Mutating a nanobody against a DUF2288 protein

The target was a DUF2288 domain-containing protein from Myxococcota, and the sequence used may be just one domain of it.

Target sequence: MRETLLASMGPIEFSDIRAHLARGAVILVDPSLDLLEVGEAVARDDKARVGTWIEKGLIGKPTLEQIEAWSKIEGPAWTSLVVQPFVLIREGVTSNEPS

Starting nanobody: QVQLVESGGGSVQPGESLRLSCQASGRISDIYSIAWYRQAPGKQRELVARIRNDGSTEYGDSAWGRFTISRDNTRNTVYLQMTSLNVEDTAVYYCNGLLLSSSAALDFDFYWGRGTQVTVSS

Modelled complex:
């Protein structure tokens, strides 16, 4: 399970996020959380952990305001992780870019 | 769909007690958590208390030590027992439910009641 989730993890740009938004699959994850840890809890159906994060607003659906702001950003500014059928999105990229 | 109906609000004097009720249209045991929030004029909504389907509870800072949340599955109702009320407790109190899908926790919904007014004045 962990290996499969990690293999799906990577940078994503708005054009790809938009496709997932259109099918209602996008879940925004607060930057304070470890995206892989969240993905594992979701895949394990750990309702206690996931429910707590939802209650605290650390996991949820992006707002229209957030989507509008994202639409103006070019390039891969987010990290995604797939837990079918959902795509978990966290702002920021764990990147090895030289710049 | 879940509907939540609050009752038990009213006017009381400082130091008095009041019990709020939140009755759910579906089985309350199928709801992941039910919480009470409050909002005073000009203030942001704040958590008062939460009870989860496993019986665990959480209290907001303003409620700790004075308020108790409890659940009666046979009456499909969550209660907020408020004691030692003061003027700062004056607010609209809202019942909130979080429903997690049995198949996927990320397929979740929040439900809100319309609120019940609590007024504490001398």
């Amino acid at each position: 399970m962990r290996e499969t989730l990690l293999a799906s993890m990577g940078p994503i740009e708005f054009s790809d996020i938009r496709a997932h938004l259109a099918r209602g699959a996008v879940i925004l994850v607060d930057p304070s959380l470890d995206l892989l840890e969240v993905g594992e809890a979701v895949a394990r159906d750990d309702k206690a952990r996931v429910g707590t994060w939802i209650e605290k607003g650390l996991i949820g659906k992006p707002t229209l305001e957030q989507i509008e702001a994202w639409s103006k950003i070019e390039g891969p500014a987010w990290t995604s992780l797939v837990v079918q059928p959902f795509v978990l999105i966290r702002e920021g990229v764990t990147s090895n870019e030289p710049s | 769909q879940v509907q939540l109906v609050e009752s038990g609000g009213g006017s009381v004097q400082p130091g008095e007690s009041l019990r709020l009720s939140c009755q759910a249209s579906g089985r309350i045991s199928d709801i992941y958590s039910i919480a009470w929030y409050r909002q005073a004029p000009g203030k942001q909504r704040e958590l008062v208390a939460r009870i989860r389907n496993d019986g665990s509870t959480e209290y907001g800072d303003s409620a700790w030590g004075r308020f108790t949340i409890s659940r009666d599955n046979t009456r499909n109702t969550v209660y907020l027992q408020m004691t030692s009320l003061n003027v700062e407790d004056t607010a609209v109190y809202y019942c909130n439910g979080l429903l997690l899908s049995s198949s996927a926790a990320l397929d979740f919904d929040f439900y809100w009641g319309r609120g019940t007014q609590v007024t504490v004045s001398s």

The site combined a helical surface (target Val42, Lys47, Ala48, Val50, Gly51, Ile54 and Glu55), strand residues Ile27, Phe86 and Leu88, and loop residues Asp45, Ile59, Gly60, Lys61, Gln84 and Pro85. The nanobody's CDR1 and CDR2 gathered around target Glu55, while CDR3 lay across the hydrophobic residues and Lys47. Numbering runs sequentially along each chain, without an antibody scheme.

All structures and binding effects described here were predicted by computation, and none was measured in a laboratory. Each candidate was made from, and compared with, the best design up to that point, called the template. Mutations always refer to the nanobody.

The first candidate combined S102Y and D107V in CDR3 and gave a large predicted loss. Ser102 had made a backbone hydrogen bond to target Lys47. The tyrosine instead bonded to the backbone of Val42 and lay against Val42, Asp45 and Lys47, while Val107 gave up the aspartate's glancing contact with target Phe86. Nanobody residues 104 to 106 also lost hydrophobic contacts, suggesting a displaced loop, though neither mutation could be blamed individually.

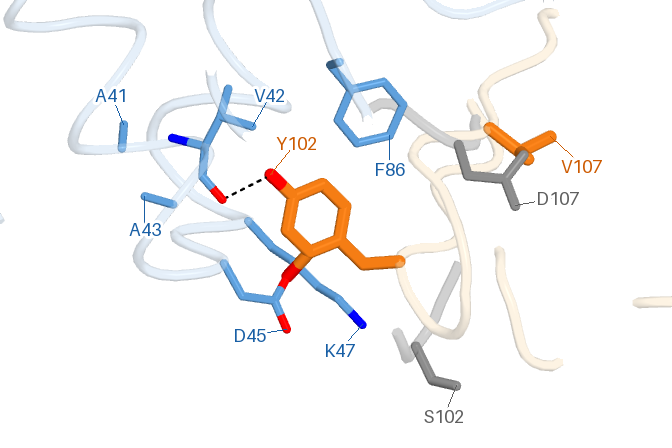
S102Y and D107V near target Val42, Asp45, Lys47 and Phe86, with old side chains in gray, new ones in orange and target residues in blue. Dashes in these pictures mark polar contacts in a single prediction; only those that persist from model to model count as bonds in the text.

S101L, also in CDR3, was disfavored by the calculation. Ser101 had only grazed target Lys47, and the leucine found no stable partner. CDR2's Arg52 gained some packing with target Glu55, but the Ser102 hydrogen bond and the contact between Ala104 and target Phe86 disappeared. The larger side chain probably disturbed the loop without burying any useful surface.

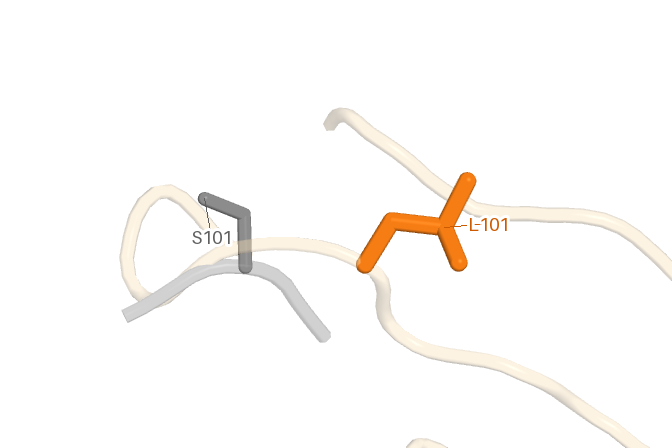
S101L, with no target residue near enough to be drawn.

A104N brought a predicted gain. Both the alanine and the asparagine rested against target Phe86, so the contacts did not explain the difference. A polar amide may suit this spot, where the aromatic ring borders the target's Asp45 and Gln84. The candidate became the template.

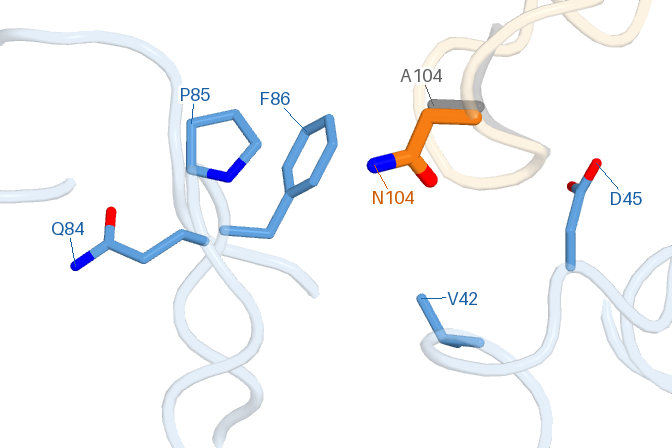
A104N among target Val42, Asp45, Gln84, Pro85 and Phe86.

R52H in CDR2 left the prediction essentially unchanged. The arginine's salt bridge to target Glu55 gave way to a hydrogen bond and close packing from the histidine. Elsewhere, Leu98 gained contact with Glu55, and a salt bridge the template made between its Asp109 and target Lys61 was lost. A hydrogen-bonding partner apparently served about as well as a full charge here. The template kept Arg52.

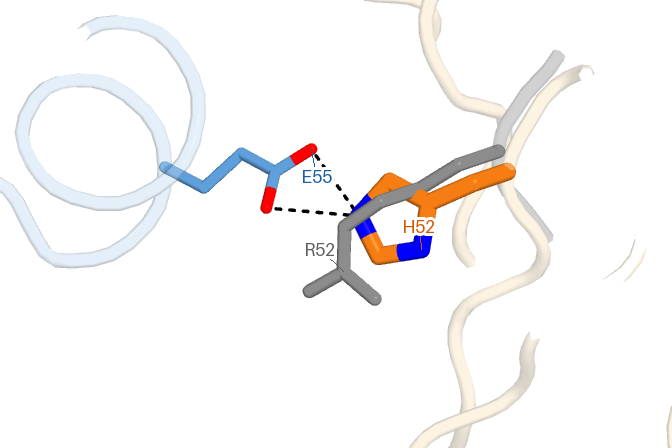
R52H beside target Glu55.

Pairing D107V with F108A in CDR3 was strongly disfavored. Asp107 had been marginal to the interface, whereas Phe108 had covered target Ile54, Gly60 and Lys61 and made a backbone hydrogen bond to Lys61. The mutant could not be placed reliably on the target. Removing the ring was a plausible cause, but the valine may have contributed.

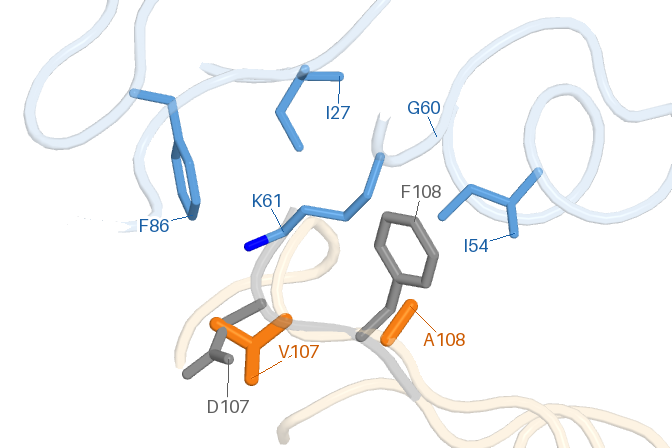
F108A and D107V with target Ile27, Ile54, Gly60, Lys61 and Phe86.

With L106R came a large predicted loss. This CDR3 leucine had sat among target Ile27, Val42 and Phe86, and the arginine reached only Phe86. The nanobody's Ser102 and Asn104 lost their hold on Lys47 and Phe86 as well. A long, charged side chain is costly to bury, and it seems to have been excluded from this hydrophobic pocket, pulling its neighbors along.

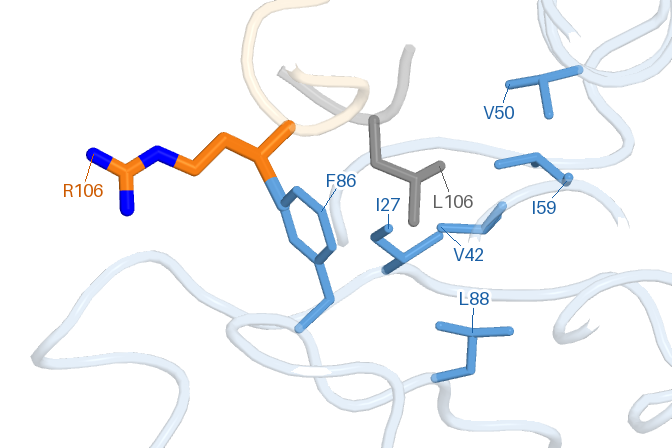
L106R at the pocket around target Ile27, Val42, Phe86 and Leu88.

The calculation strongly disfavored L106H. Histidine touched target Ile27, Val42 and Phe86 just as leucine had, so the list of partners gave no explanation. Most likely a flat, polar ring fitted less well than a branched hydrocarbon, and its nitrogens shed water without finding hydrogen bonds in return.

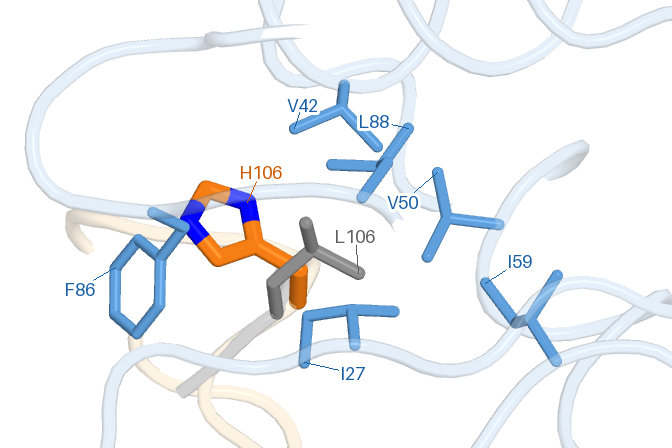
L106H surrounded by target Ile27, Val42, Val50 and Phe86.

R50H in CDR2 together with A105Y in CDR3 produced a large predicted loss. His50 stayed against target Glu55 but lacked the arginine's salt bridge. Where Ala105 had touched target Val50, the tyrosine also spread over Val42, Asp45 and Lys47 and hydrogen-bonded to the Val42 backbone. Either the missing charge pair or the added bulk could have been responsible, and the wider contact did not rescue the pair.

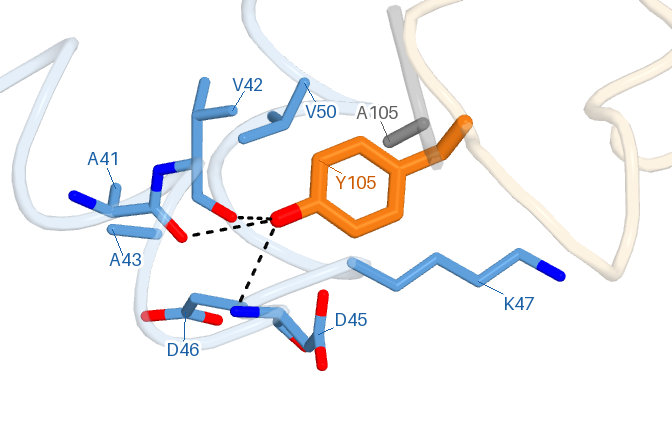
A105Y next to target Val42, Asp45, Lys47 and Val50.

For F108H, the result was a predicted loss. The histidine still lay over target Ile54, Gly60 and Lys61, but the backbone hydrogen bond to Lys61 was gone. A smaller, more polar ring probably covered this nonpolar surface less effectively and held the adjoining main chain less firmly.

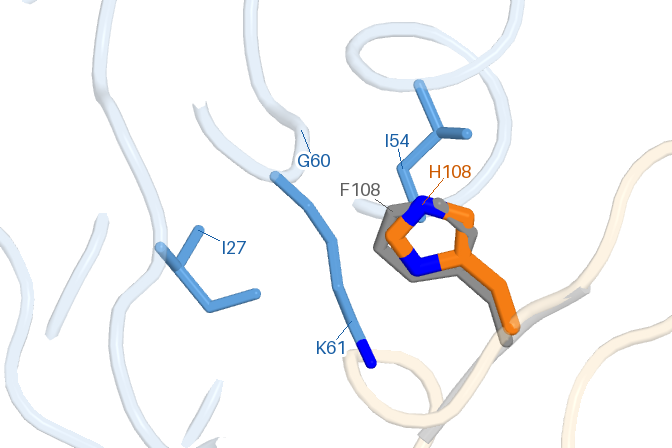
F108H against target Ile27, Ile54, Gly60 and Lys61.

The candidate carrying Y32R in CDR1 and F110L in CDR3 was disfavored. Tyr32 had lain against target Gly51 and Glu55. The arginine kept Gly51, formed a salt bridge with Glu55, and hydrogen-bonded to Thr52 and the Ala48 backbone. Leu110 retained the phenylalanine's contact with target Ile54. Nanobody Ala105 picked up target Asp45 and Lys47, while the Asp109 bridge to Lys61 broke. Exposed polar bonds compete with water and may not have repaid the removal of two aromatic rings, but the mutations were not tested separately.

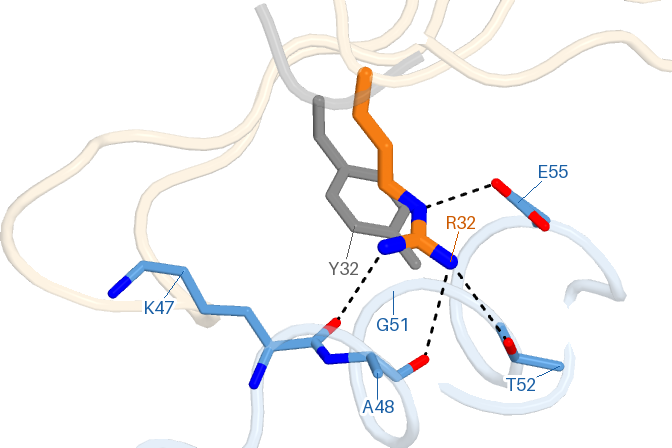
Y32R with target Ala48, Gly51, Thr52 and Glu55.

A105P was favored by the calculation. Like the alanine, the proline leaned on target Val50, and no new contact accounted for the improvement. Proline restricts the backbone, so it may have held CDR3 in a suitable shape immediately before Leu106 while offering a compact nonpolar surface. It joined Asn104 in the new template.

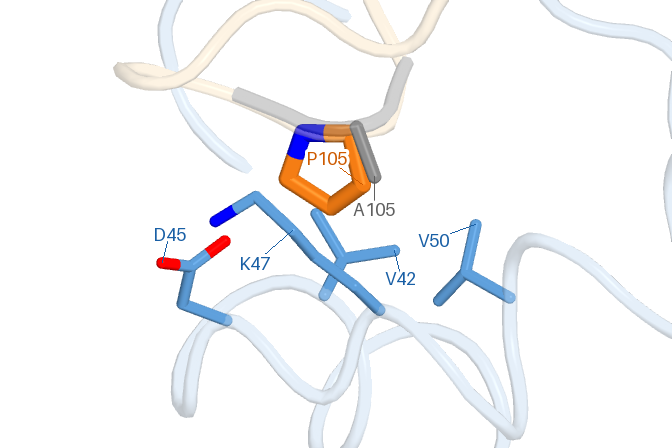
A105P near target Val42, Asp45, Lys47 and Val50.

A large predicted loss followed L98G, near the start of CDR3. The leucine had rested against target Ile54 and Glu55, and with glycine the calculation found no dependable arrangement of the complex. Deleting the side chain presumably left a gap over the target helix and may also have loosened the base of the loop.

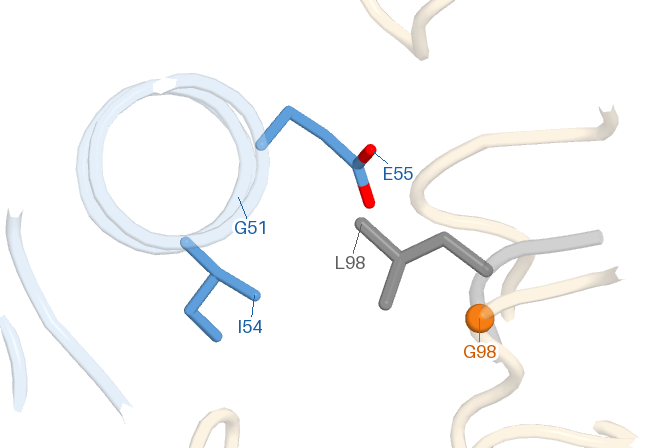
L98G opposite target Gly51, Ile54 and Glu55.

L100M and S102P, made together in CDR3, gave a predicted gain. Leu100 had only brushed target Lys47, Gly51 and Ile54, whereas the flexible methionine settled against Lys47, probably along its hydrocarbon stem. Pro102 preserved the serine's backbone hydrogen bond to Lys47, and Tyr32 lost its contact with target Glu55. This comparison alone could not divide the credit, and both mutations entered the template.

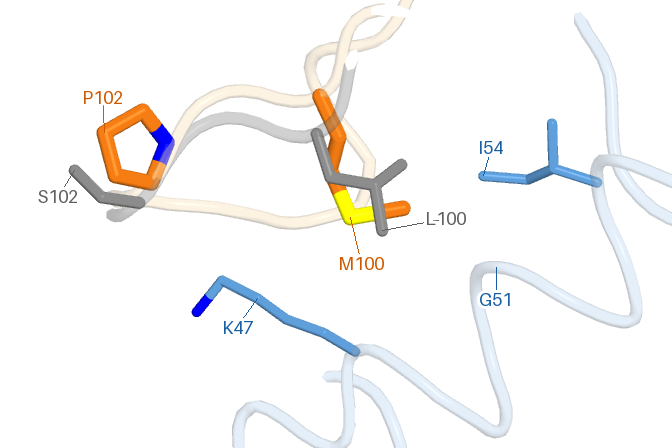
L100M and S102P with target Lys47, Gly51 and Ile54.

The combination of R50K and L98D was heavily disfavored. Arg50 had formed a salt bridge with target Glu55, and Leu98 had touched both Ile54 and Glu55. The modelled complex was too uncertain to assign new contacts. Lysine conserved the positive charge, so suspicion fell mainly on the aspartate, which replaced a hydrophobic group with an acid beside another acid. That reading agreed with L98G, although R50K was not cleared.

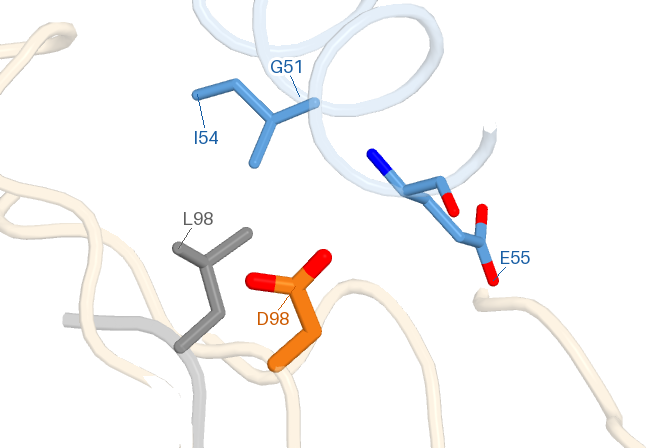
L98D facing target Gly51, Ile54 and Glu55.

R52D resulted in a predicted loss. The salt bridge to target Glu55 was replaced by two negative charges in close proximity. Nanobody Glu58 moved away from Glu55 and Tyr32 regained contact with it, but this did not compensate. Since histidine had been tolerated here, repulsion or the lack of a hydrogen-bond donor was a likelier explanation than losing arginine itself.

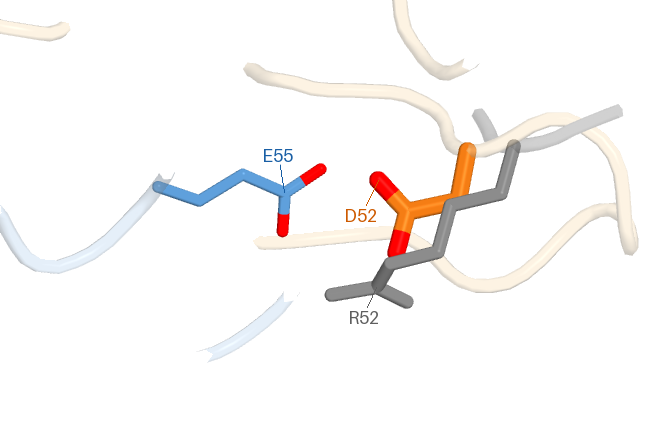
R52D next to target Glu55.

P102S, which restored the original serine, made no appreciable difference to the prediction. The hydrogen bond to target Lys47 persisted, as was reasonable for a bond made by the main chain. This suggested that Met100 had supplied most of the earlier gain from L100M and S102P. The template retained Pro102.

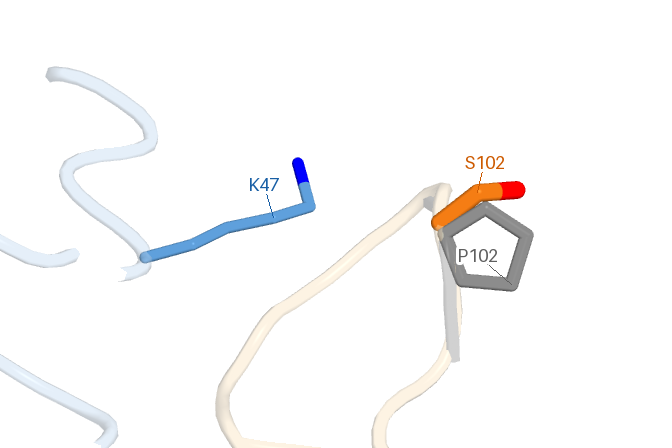
P102S beside target Lys47.

P102Q with F108L led to a large predicted loss. Gln102 maintained the backbone bond to target Lys47. Leu108 kept its own backbone bond to Lys61 and its contact with Ile54, but no longer reached Ile59 and Gly60 as the phenylalanine had, and nanobody Asp109 lost its salt bridge to Lys61. The contacts pointed toward reduced coverage at 108, without excluding a cost from the glutamine.

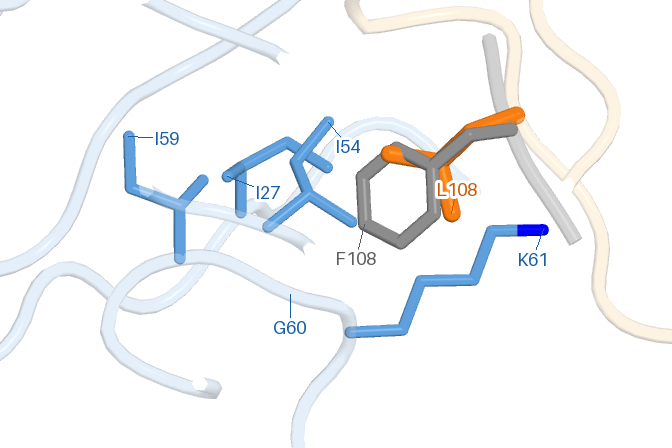
F108L with target Ile54, Ile59, Gly60 and Lys61.

L106Y plus F108M was strongly disfavored by the calculation. Leu106 had occupied the pocket of target Ile27, Val42 and Phe86, and Phe108 had spanned Ile54, Ile59 and Gly60. No trustworthy placement emerged for the mutant. Enlarging one side chain while removing the ring from the other may have spoiled the fit of both.

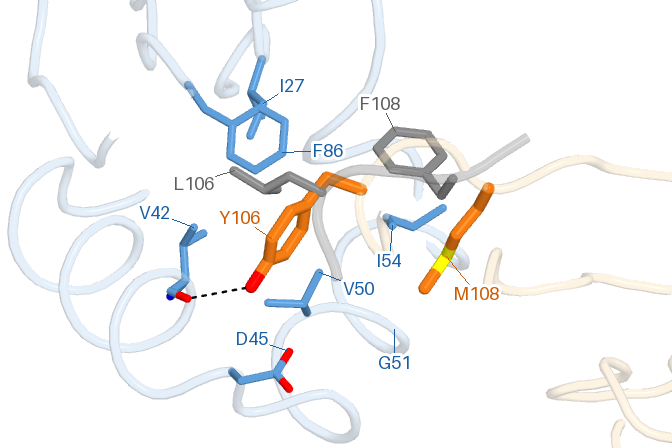
L106Y and F108M amid target Ile27, Val42, Val50, Ile54 and Phe86.

L106Y combined with F108Y gave a large predicted loss. Tyr106 kept the leucine's partners and added target Val50. Tyr108 exchanged contact with target Ile59 for packing and further hydrogen bonding with Lys61. However, nanobody Met100 came away from Lys47 and Asn104 from Phe86, and Arg50 drew near the like charge of target Lys56. The bulkier pair seems to have shifted the loop, though their separate effects remained unknown.

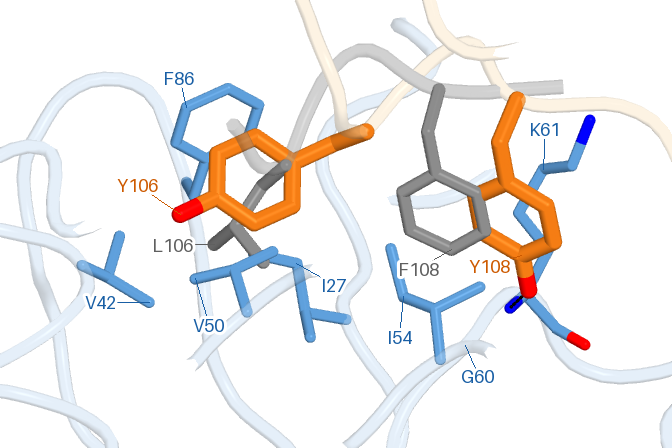
L106Y and F108Y among target Ile27, Val42, Val50, Ile54, Lys61 and Phe86.

The best design overall carried L100M, S102P, A104N and A105P, all in CDR3. It showed a large predicted gain over the starting nanobody, and its interface was modelled with confidence.

Final nanobody: QVQLVESGGGSVQPGESLRLSCQASGRISDIYSIAWYRQAPGKQRELVARIRNDGSTEYGDSAWGRFTISRDNTRNTVYLQMTSLNVEDTAVYYCNGLLMSPSNPLDFDFYWGRGTQVTVSS

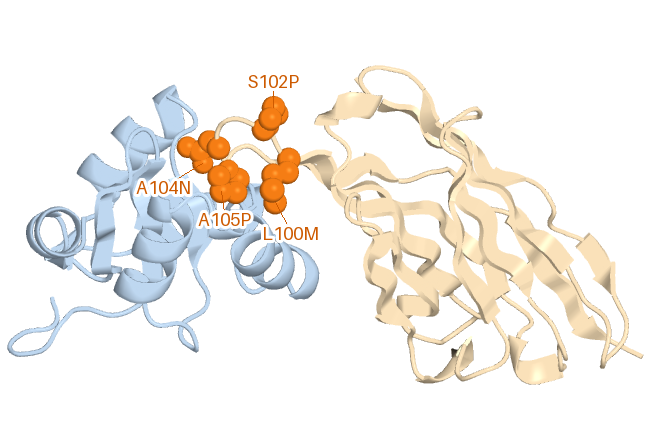
The whole final complex, with the target in pale blue, the nanobody in pale orange and side chains that differ from the start as orange spheres.

Taken together, the predictions favored a binder anchored by well-fitted hydrophobic side chains: leucine at 106 in the pocket of target Ile27, Val42 and Phe86, phenylalanine at 108 over Ile54, Ile59 and Gly60, and leucine at 98 against Ile54 and Glu55. Around these anchors they preferred methionine at 100 along target Lys47, asparagine at 104 beside Phe86, and proline at 105 against Val42 and Val50. Serine or proline served at 102, where the backbone made the bond to Lys47.

Target Glu55 was best met with positive or hydrogen-bonding partners, supplied by the nanobody's Ser33, Arg50 and either arginine or histidine at 52. The favored design also kept Tyr32 against target Gly51, Phe110 against Ile54, and Asp109 paired with Lys61. The calculations argued against an acid facing Glu55, polar or charged side chains at 106 and 108, stripping the side chain from 98, and leucine at 101. Tyrosines at 102, 105 or 106 added contacts but appeared only in disfavored pairs of mutations, so a larger footprint was, by itself, a poor guide to predicted binding.